User: The target is an NPCBM/NEW2 domain-containing protein.

Target sequence: MHAESYVDIYLGGRCTSFTAEIGVDDEVGPSGSVEFEVSADGVSRYVSPTLTGDDDAVPIAVDVAGAKVLRLKVAVGANGNAHDHADWAAATVHCGS

Starting nanobody, numbered sequentially along the chain: QVQLVETGGGLVQAGGSLRLSCAASGRSISDYSIAWFRQAPGTEREFVALILSSGGEIYADSVKGRFVISRDNDKNMAYLQMNSLKSEDTAIYYCGADDAYGIPGYRSPDSYDYWGQGTQVTVSS

Folding the sequences together gives this model.
Amino acid sequence: MHAESYVDIYLGGRCTSFTAEIGVDDEVGPSGSVEFEVSADGVSRYVSPTLTGDDDAVPIAVDVAGAKVLRLKVAVGANGNAHDHADWAAATVHCGS
Amino acid sequence: QVQLVETGGGLVQAGGSLRLSCAASGRSISDYSIAWFRQAPGTEREFVALILSSGGEIYADSVKGRFVISRDNDKNMAYLQMNSLKSEDTAIYYCGADDAYGIPGYRSPDSYDYWGQGTQVTVSS
Repeated sequence: MHAESYVDIYLGGRCTSFTAEIGVDDEVGPSGSVEFEVSADGVSRYVSPTLTGDDDAVPIAVDVAGAKVLRLKVAVGANGNAHDHADWAAATVHCGS
Repeated sequence: QVQLVETGGGLVQAGGSLRLSCAASGRSISDYSIAWFRQAPGTEREFVALILSSGGEIYADSVKGRFVISRDNDKNMAYLQMNSLKSEDTAIYYCGADDAYGIPGYRSPDSYDYWGQGTQVTVSS
């Protein structure tokens, strides 16, 4: 069984975009593997390829218009615990009112 | 597939303003996120701004507060209002399009499948 963690953020339908720099700490090297997912009201809007500590951080921009709840999910592969080293750096939602 | 044409470039004095247009045809722009990139001689295309299909706006730090991206889905147009122009803004400006809800590497030109031919902006001192 692969380990997962997530955070739910209430947006109330007032936001349009989510941006972040996703990545895995360099310290875990190629052994740490992580998949990132952004979903809006239970619908997947973005799934990363498997990232490792050897990958550069990836800037992402995700359309979240109309979403009441945004989920930021991290899943690790068979090597177990790399989600503790996963980063949603500079995570930002842009909201109107 | 969508076809894009940029217009509105020209010569302008530093501190001046220009408005670039990105006209789309073949498909409705409403299905696309639209980005502006620019390229000065001897450089790679540089991210300027992105407007998501929903209207969410993302800007490069170098243009925040000076440039405004917008879209008009009824006219099948996107725009880049450029204010307080500097000599460093001199470049060929390109609009690009992508139809995904999430754009990995949105600051890279490789993330966009469709491009216009570009319009020259020259800022004189």

Expert: None of these binders has been made or assayed, so all structures and binding effects are predictions.

User: What happens on mutating the binder's leucine 52 to valine and glycine 56 to alanine?

Expert: The pair is predicted to diminish binding sharply. In the starting CDR2 loop, Leu52 rests against the target's Ser17 and Asp63, and Gly56 grazes its Thr16. The mutant cannot be placed reliably on the target, so its contacts are unknown, and neither mutation can be blamed alone.

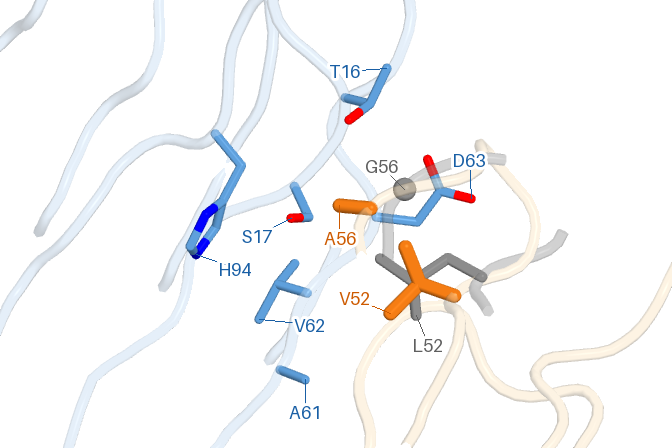
Leucine 52 to valine and glycine 56 to alanine, with old side chains gray, new ones orange, and target residues including Thr16, Ser17 and Asp63 blue. The close-ups each come from a single predicted structure, whose polar contacts are dashed; the text follows the consensus of the predictions, so the two can differ.

User: How about arginine 107 to aspartate?

Expert: Predicted binding stays about the same, so the working design keeps arginine. This CDR3 residue forms a salt bridge with the target's Glu21 and leans on its Pro59, whereas aspartate only brushes Pro59. The salt bridge apparently contributes little.

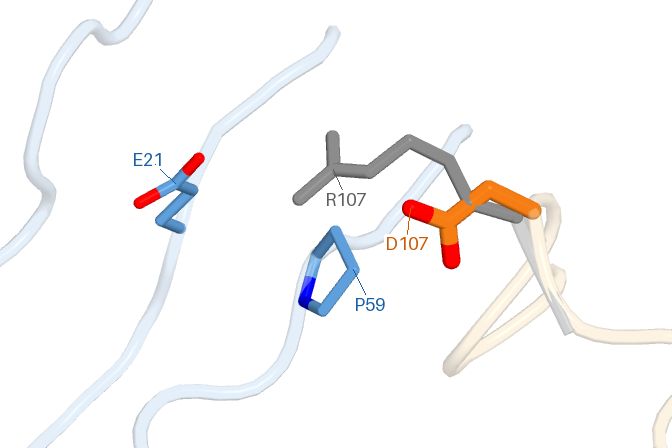
Arginine 107 to aspartate, beside the target's Glu21 and Pro59.

User: And proline 104 to tyrosine with glycine 105 to leucine?

Expert: This mutant is predicted to diminish binding. Tyr104 keeps proline's contact with the target's Tyr46 and also reaches its Pro49 and Val58. Leu105 retains the backbone hydrogen bond to target Pro59 and adds packing against Val58 and Pro59. The extra contact does not pay, perhaps because this stretch of CDR3 accommodates bulk poorly.

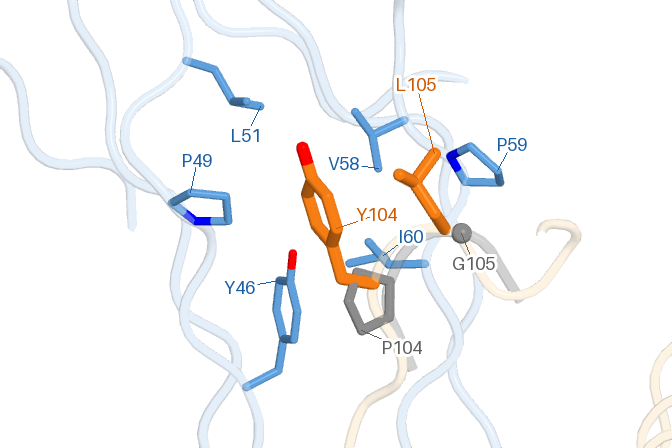
Proline 104 to tyrosine and glycine 105 to leucine, with the target's Tyr46, Pro49, Val58 and Pro59.

User: What does serine 111 to alanine do?

Expert: It is predicted to boost binding, and Ala111 enters the working design. Neither side chain at this CDR3 position touches the target consistently, and the binder's Ser54 loses its contact with target Ala65. The contacts do not explain the gain.

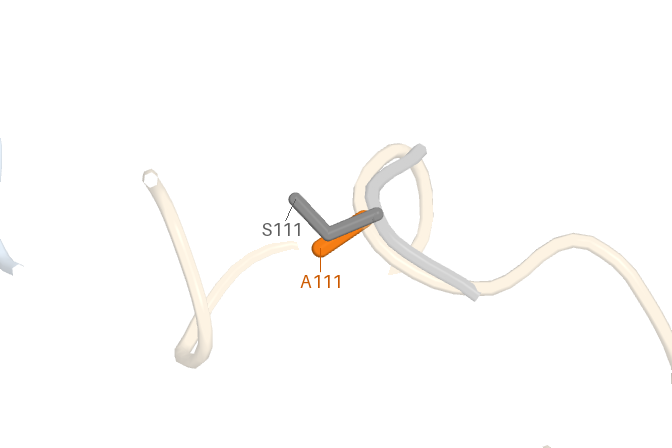
Serine 111 to alanine, with no target residue near enough to draw.

User: What about glycine 102 to tyrosine?

Expert: Binding is predicted to diminish greatly. The backbone of Gly102, in CDR3, hydrogen-bonds to the backbone of the target's Arg45, while the mutant has no dependable bound structure. A large ring may not fit here, or the loop may need glycine's unusual backbone freedom.

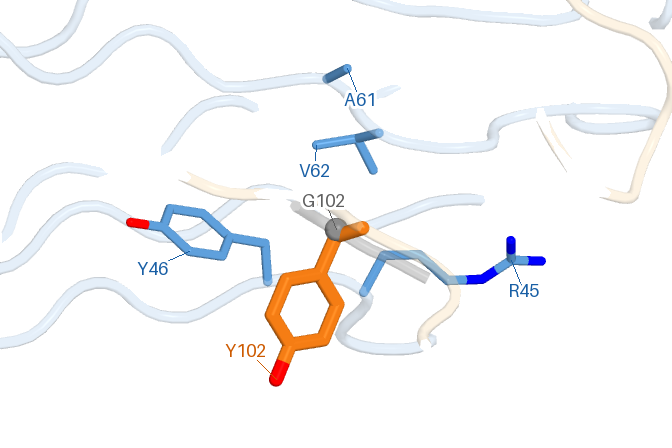
Glycine 102 to tyrosine, near the target's Arg45, Tyr46, Ala61 and Val62.

User: How does serine 54 to aspartate fare?

Expert: It is predicted to diminish binding strongly. Ser54 in CDR2 hydrogen-bonds to the target's Asp63 through both backbone and side chain. Aspartate keeps the backbone bond and gains a salt bridge to target Arg45, but replaces the hydroxyl with a negative charge close to Asp63. That repulsion probably outweighs the new bridge.

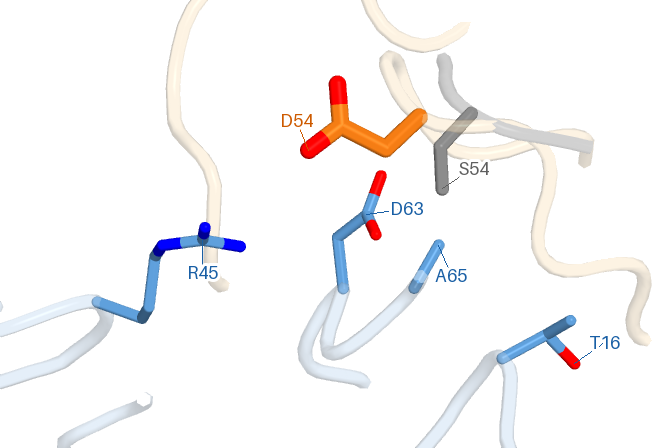
Serine 54 to aspartate, with the target's Arg45, Asp63 and Ala65.

User: And leucine 50 to serine?

Expert: This mutation is predicted to diminish binding steeply. Leu50 in CDR2 only grazes the target's Ala61, and serine makes no lasting contact. So small a loss hardly explains the result, though leucine's hydrophobic bulk may support the binding loops.

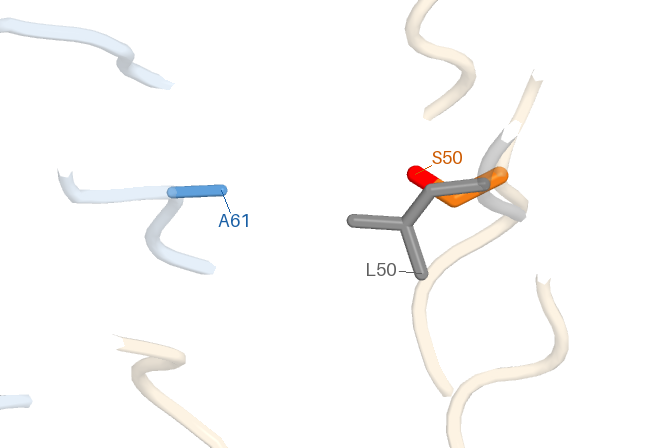
Leucine 50 to serine, near the target's Ala61.

User: What if serine 53 to lysine is combined with arginine 107 to aspartate?

Expert: Together they are predicted to boost binding, and both join the working design. In CDR2, Ser53's side-chain hydrogen bond to the target's Asp63 gives way to one from Lys53's backbone. Asp107 again gives up the salt bridge to target Glu21. Because that mutation was neutral alone in the starting nanobody, lysine is the likelier contributor, perhaps through its positive charge near Asp63, although no salt bridge appears.

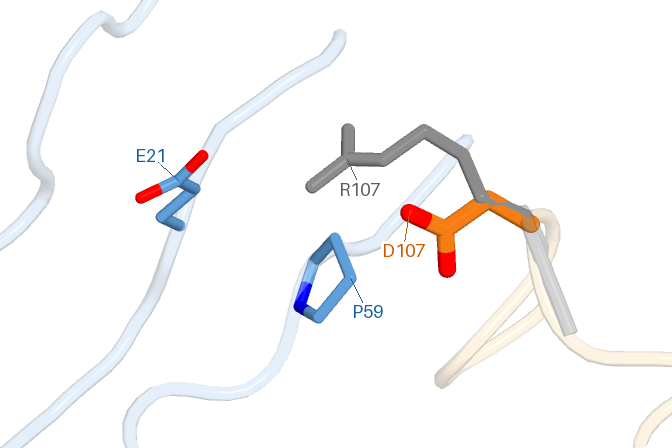
Arginine 107 to aspartate, with the target's Glu21 and Pro59.

User: What comes of glycine 56 to histidine?

Expert: Predicted binding diminishes sharply. Where glycine skims the target's Thr16, histidine presses against its Ser17 and His94. However, the binder's Leu52 comes away from target Ser17 and Asp63, and its Ile58 from target Thr19. The ring seems to make its contacts at its neighbours' expense.

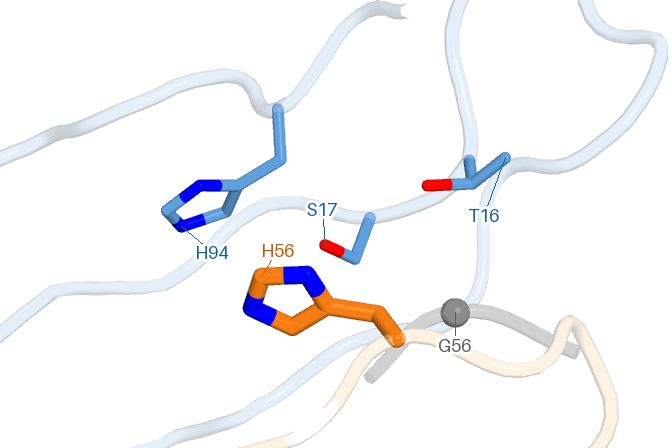
Glycine 56 to histidine, beside the target's Thr16, Ser17 and His94.

User: How about serine 54 to glycine with isoleucine 103 to alanine?

Expert: The combination is predicted to diminish binding greatly. Gly54 keeps only the backbone bond to the target's Asp63. Ile103 in CDR3 pairs backbone to backbone with target Ala61, but Ala103 loses that bond and lightly touches target Tyr46, Val47 and Pro49 as the nanobody shifts. Isoleucine may hold the loop in register, though the two effects cannot be separated.

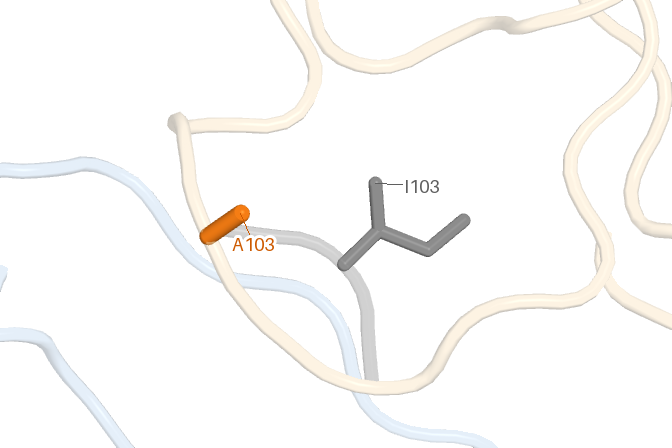
Isoleucine 103 to alanine, with the old binder overlaid on the new pose and no target residue near enough to draw.

User: And glycine 102 to tryptophan with isoleucine 103 to tyrosine?

Expert: These are predicted to diminish binding severely. The backbone bonds from these positions to the target's Arg45 and Ala61 disappear, as does the one from binder Tyr101 to target Asp63. Instead, Trp102 brushes the target's Tyr46 and Val47, while Tyr103 makes a backbone bond to Tyr46 and rests on Pro49. Two large rings probably disrupt the loop's pairing with the target's strands.

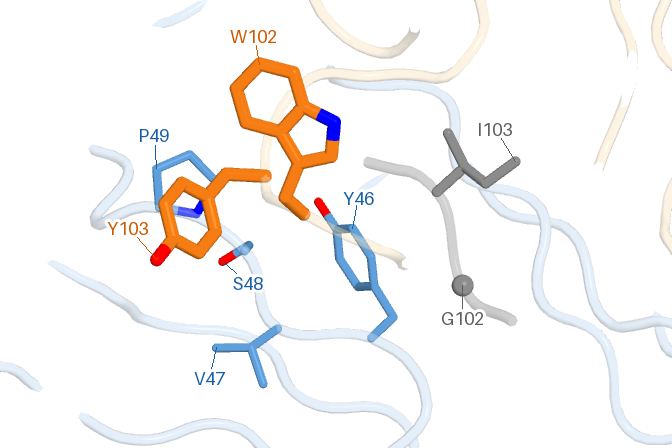
Glycine 102 to tryptophan and isoleucine 103 to tyrosine, with the old binder overlaid on the new pose, near the target's Tyr46, Val47 and Pro49.

User: What does serine 54 to glutamate do?

Expert: It leaves predicted binding essentially unchanged, and serine stays. Glutamate loses the side-chain hydrogen bond to the target's Asp63, keeps the backbone one, and lies against Asp63 and Ala65. The binder's Lys53 also loses its bond to Asp63. Being longer than aspartate, glutamate may hold its charge farther from the target's.

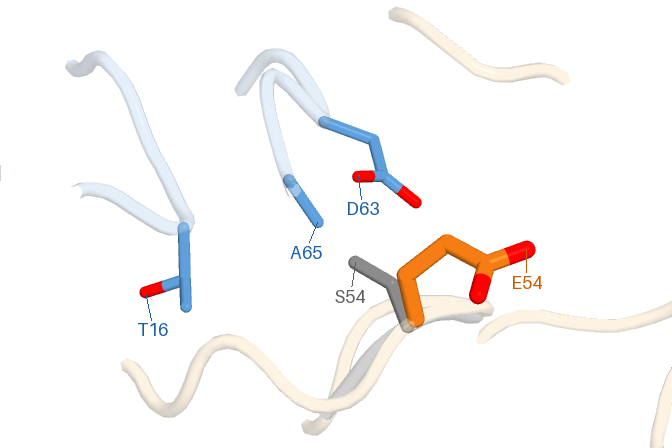
Serine 54 to glutamate, with the target's Thr16, Asp63 and Ala65.

User: What about isoleucine 58 to valine with proline 104 to glycine?

Expert: This pair is predicted to boost binding, and the working design takes both. In CDR2, Ile58's packing against the target's Thr19 becomes a light touch on Thr19 and Ala61. Gly104 trades proline's packing against target Tyr46 for glancing contacts with Tyr46, Val58, Pro59 and Ile60. Meanwhile, the binder's Leu52 moves from target Ser17 to Ala61. Smaller residues may let the loops settle better, but neither can be credited alone.

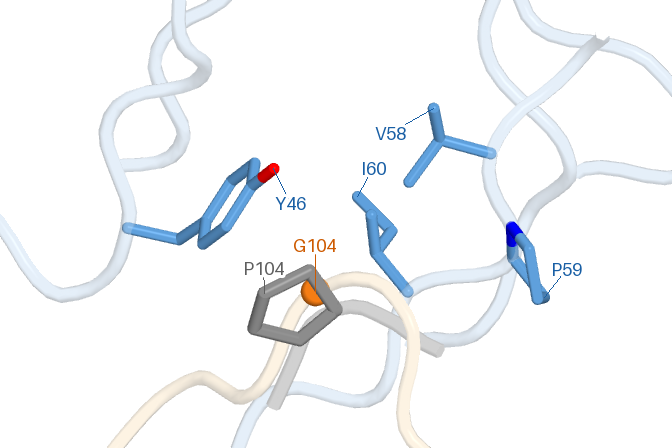
Proline 104 to glycine, among the target's Tyr46, Val58, Pro59 and Ile60.

User: How does the binder fare with glycine 56 to histidine and valine 58 to aspartate?

Expert: Its binding is predicted to diminish greatly. Glycine's faint contacts with the target's Thr16 and Ser17 give way to histidine lying against Ser17, Thr19 and His94. Asp58 loses valine's light touch on target Thr19 and Ala61. Histidine was already very costly alone, so aspartate's share is unclear.

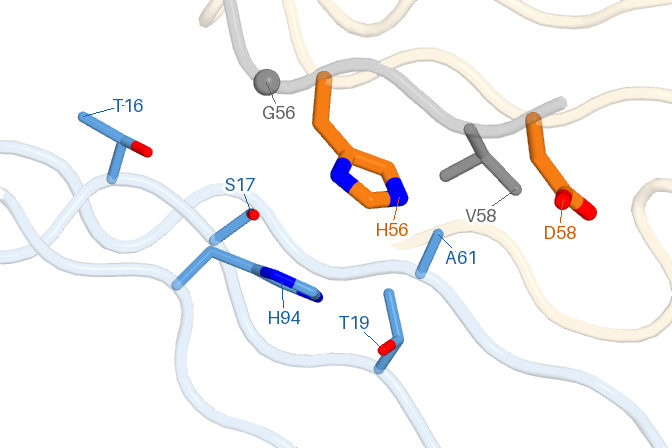
Glycine 56 to histidine and valine 58 to aspartate, with the target's Ser17, Thr19, Ala61 and His94.

User: And leucine 50 to methionine with serine 54 to asparagine?

Expert: Binding is predicted to hold steady, and neither is kept. Methionine grazes the target's Ala61 as leucine does. Asn54 preserves both hydrogen bonds to target Asp63 and nestles against Asp63 and Ala65, though binder Lys53 loses its bond. Both substitutions appear to conserve the useful chemistry, hydrophobic at 50 and polar at 54.

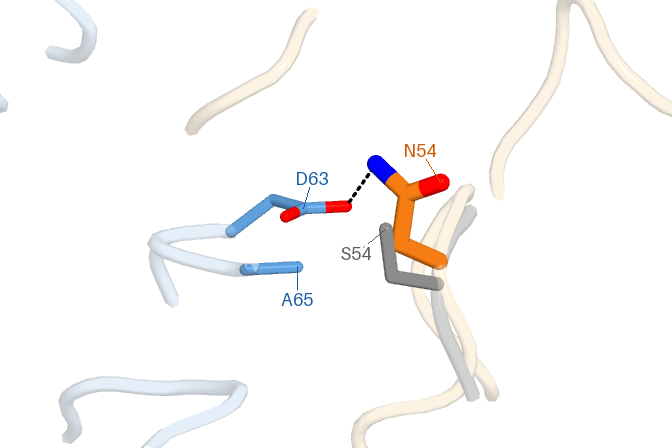
Serine 54 to asparagine, beside the target's Asp63 and Ala65.

User: What happens with serine 54 to alanine and isoleucine 103 to proline?

Expert: They are predicted to diminish binding sharply. Ala54 retains the backbone bond to the target's Asp63 but has no hydroxyl for the other. Proline, which lacks an amide hydrogen, loses the backbone bond to target Ala61, and the binder's Gly102 lets go of target Arg45. Broken backbone pairing is a plausible cause, though alanine may contribute.

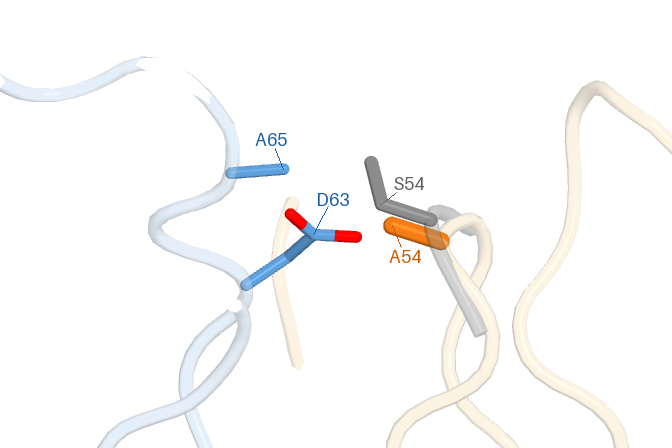
Serine 54 to alanine, with the target's Asp63 and Ala65.

User: How about leucine 52 to histidine with isoleucine 103 to phenylalanine?

Expert: Predicted binding diminishes by a wide margin. His52 keeps leucine's contacts with the target's Ala61 and Asp63, adds Val62, and hydrogen-bonds to Ser17. Phe103 preserves the backbone bond to target Ala61. These contacts leave the loss unexplained.

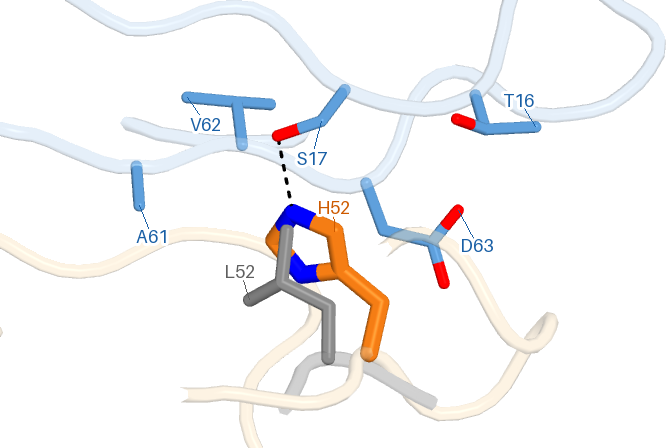
Leucine 52 to histidine, near the target's Ser17, Ala61, Val62 and Asp63.

User: Which design comes out best, and what does this target want?

Expert: The best carries serine 53 to lysine, isoleucine 58 to valine, proline 104 to glycine, arginine 107 to aspartate and serine 111 to alanine. Together they are predicted to boost binding greatly over the start, with a confidently modelled interface.

Final sequence: QVQLVETGGGLVQAGGSLRLSCAASGRSISDYSIAWFRQAPGTEREFVALILKSGGEVYADSVKGRFVISRDNDKNMAYLQMNSLKSEDTAIYYCGADDAYGIGGYDSPDAYDYWGQGTQVTVSS

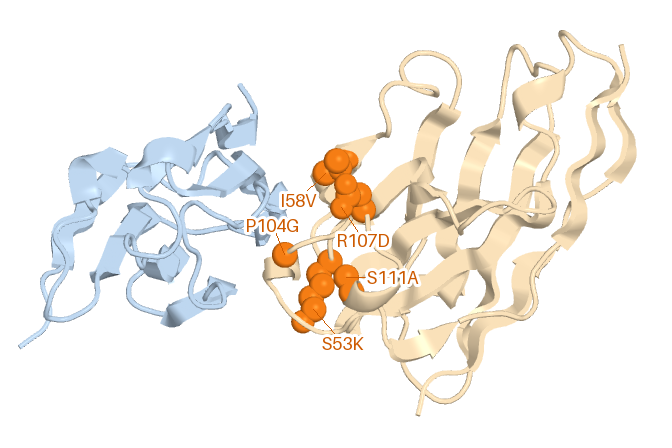
The whole final complex, with the target pale blue, the binder pale orange and the mutated side chains as orange spheres.

The predictions favor a CDR3 whose backbone pairs with the target's strands: binder Tyr101 with target Asp63, Gly102 with Arg45, Ile103 with Ala61, and Gly105 with Pro59. Aromatic side chains flank this stretch, with Tyr101 against the target's Arg45 and Asp63, and Tyr106 across its Pro59, Ile60 and Ala61. The preferred loop has glycines at 102, 104 and 105 and isoleucine at 103, and needs no salt bridge from 107.

In CDR2, they favor a sizeable hydrophobic residue at 50, leucine at 52, glycine at 56 and an aliphatic residue at 58. Lys53 and Ser54 hold the target's Asp63, with asparagine or glutamate tolerated at 54. They argue against aspartate at 54, serine at 50, bulky rings at 56 or 102, and changes that break CDR3's backbone pairing.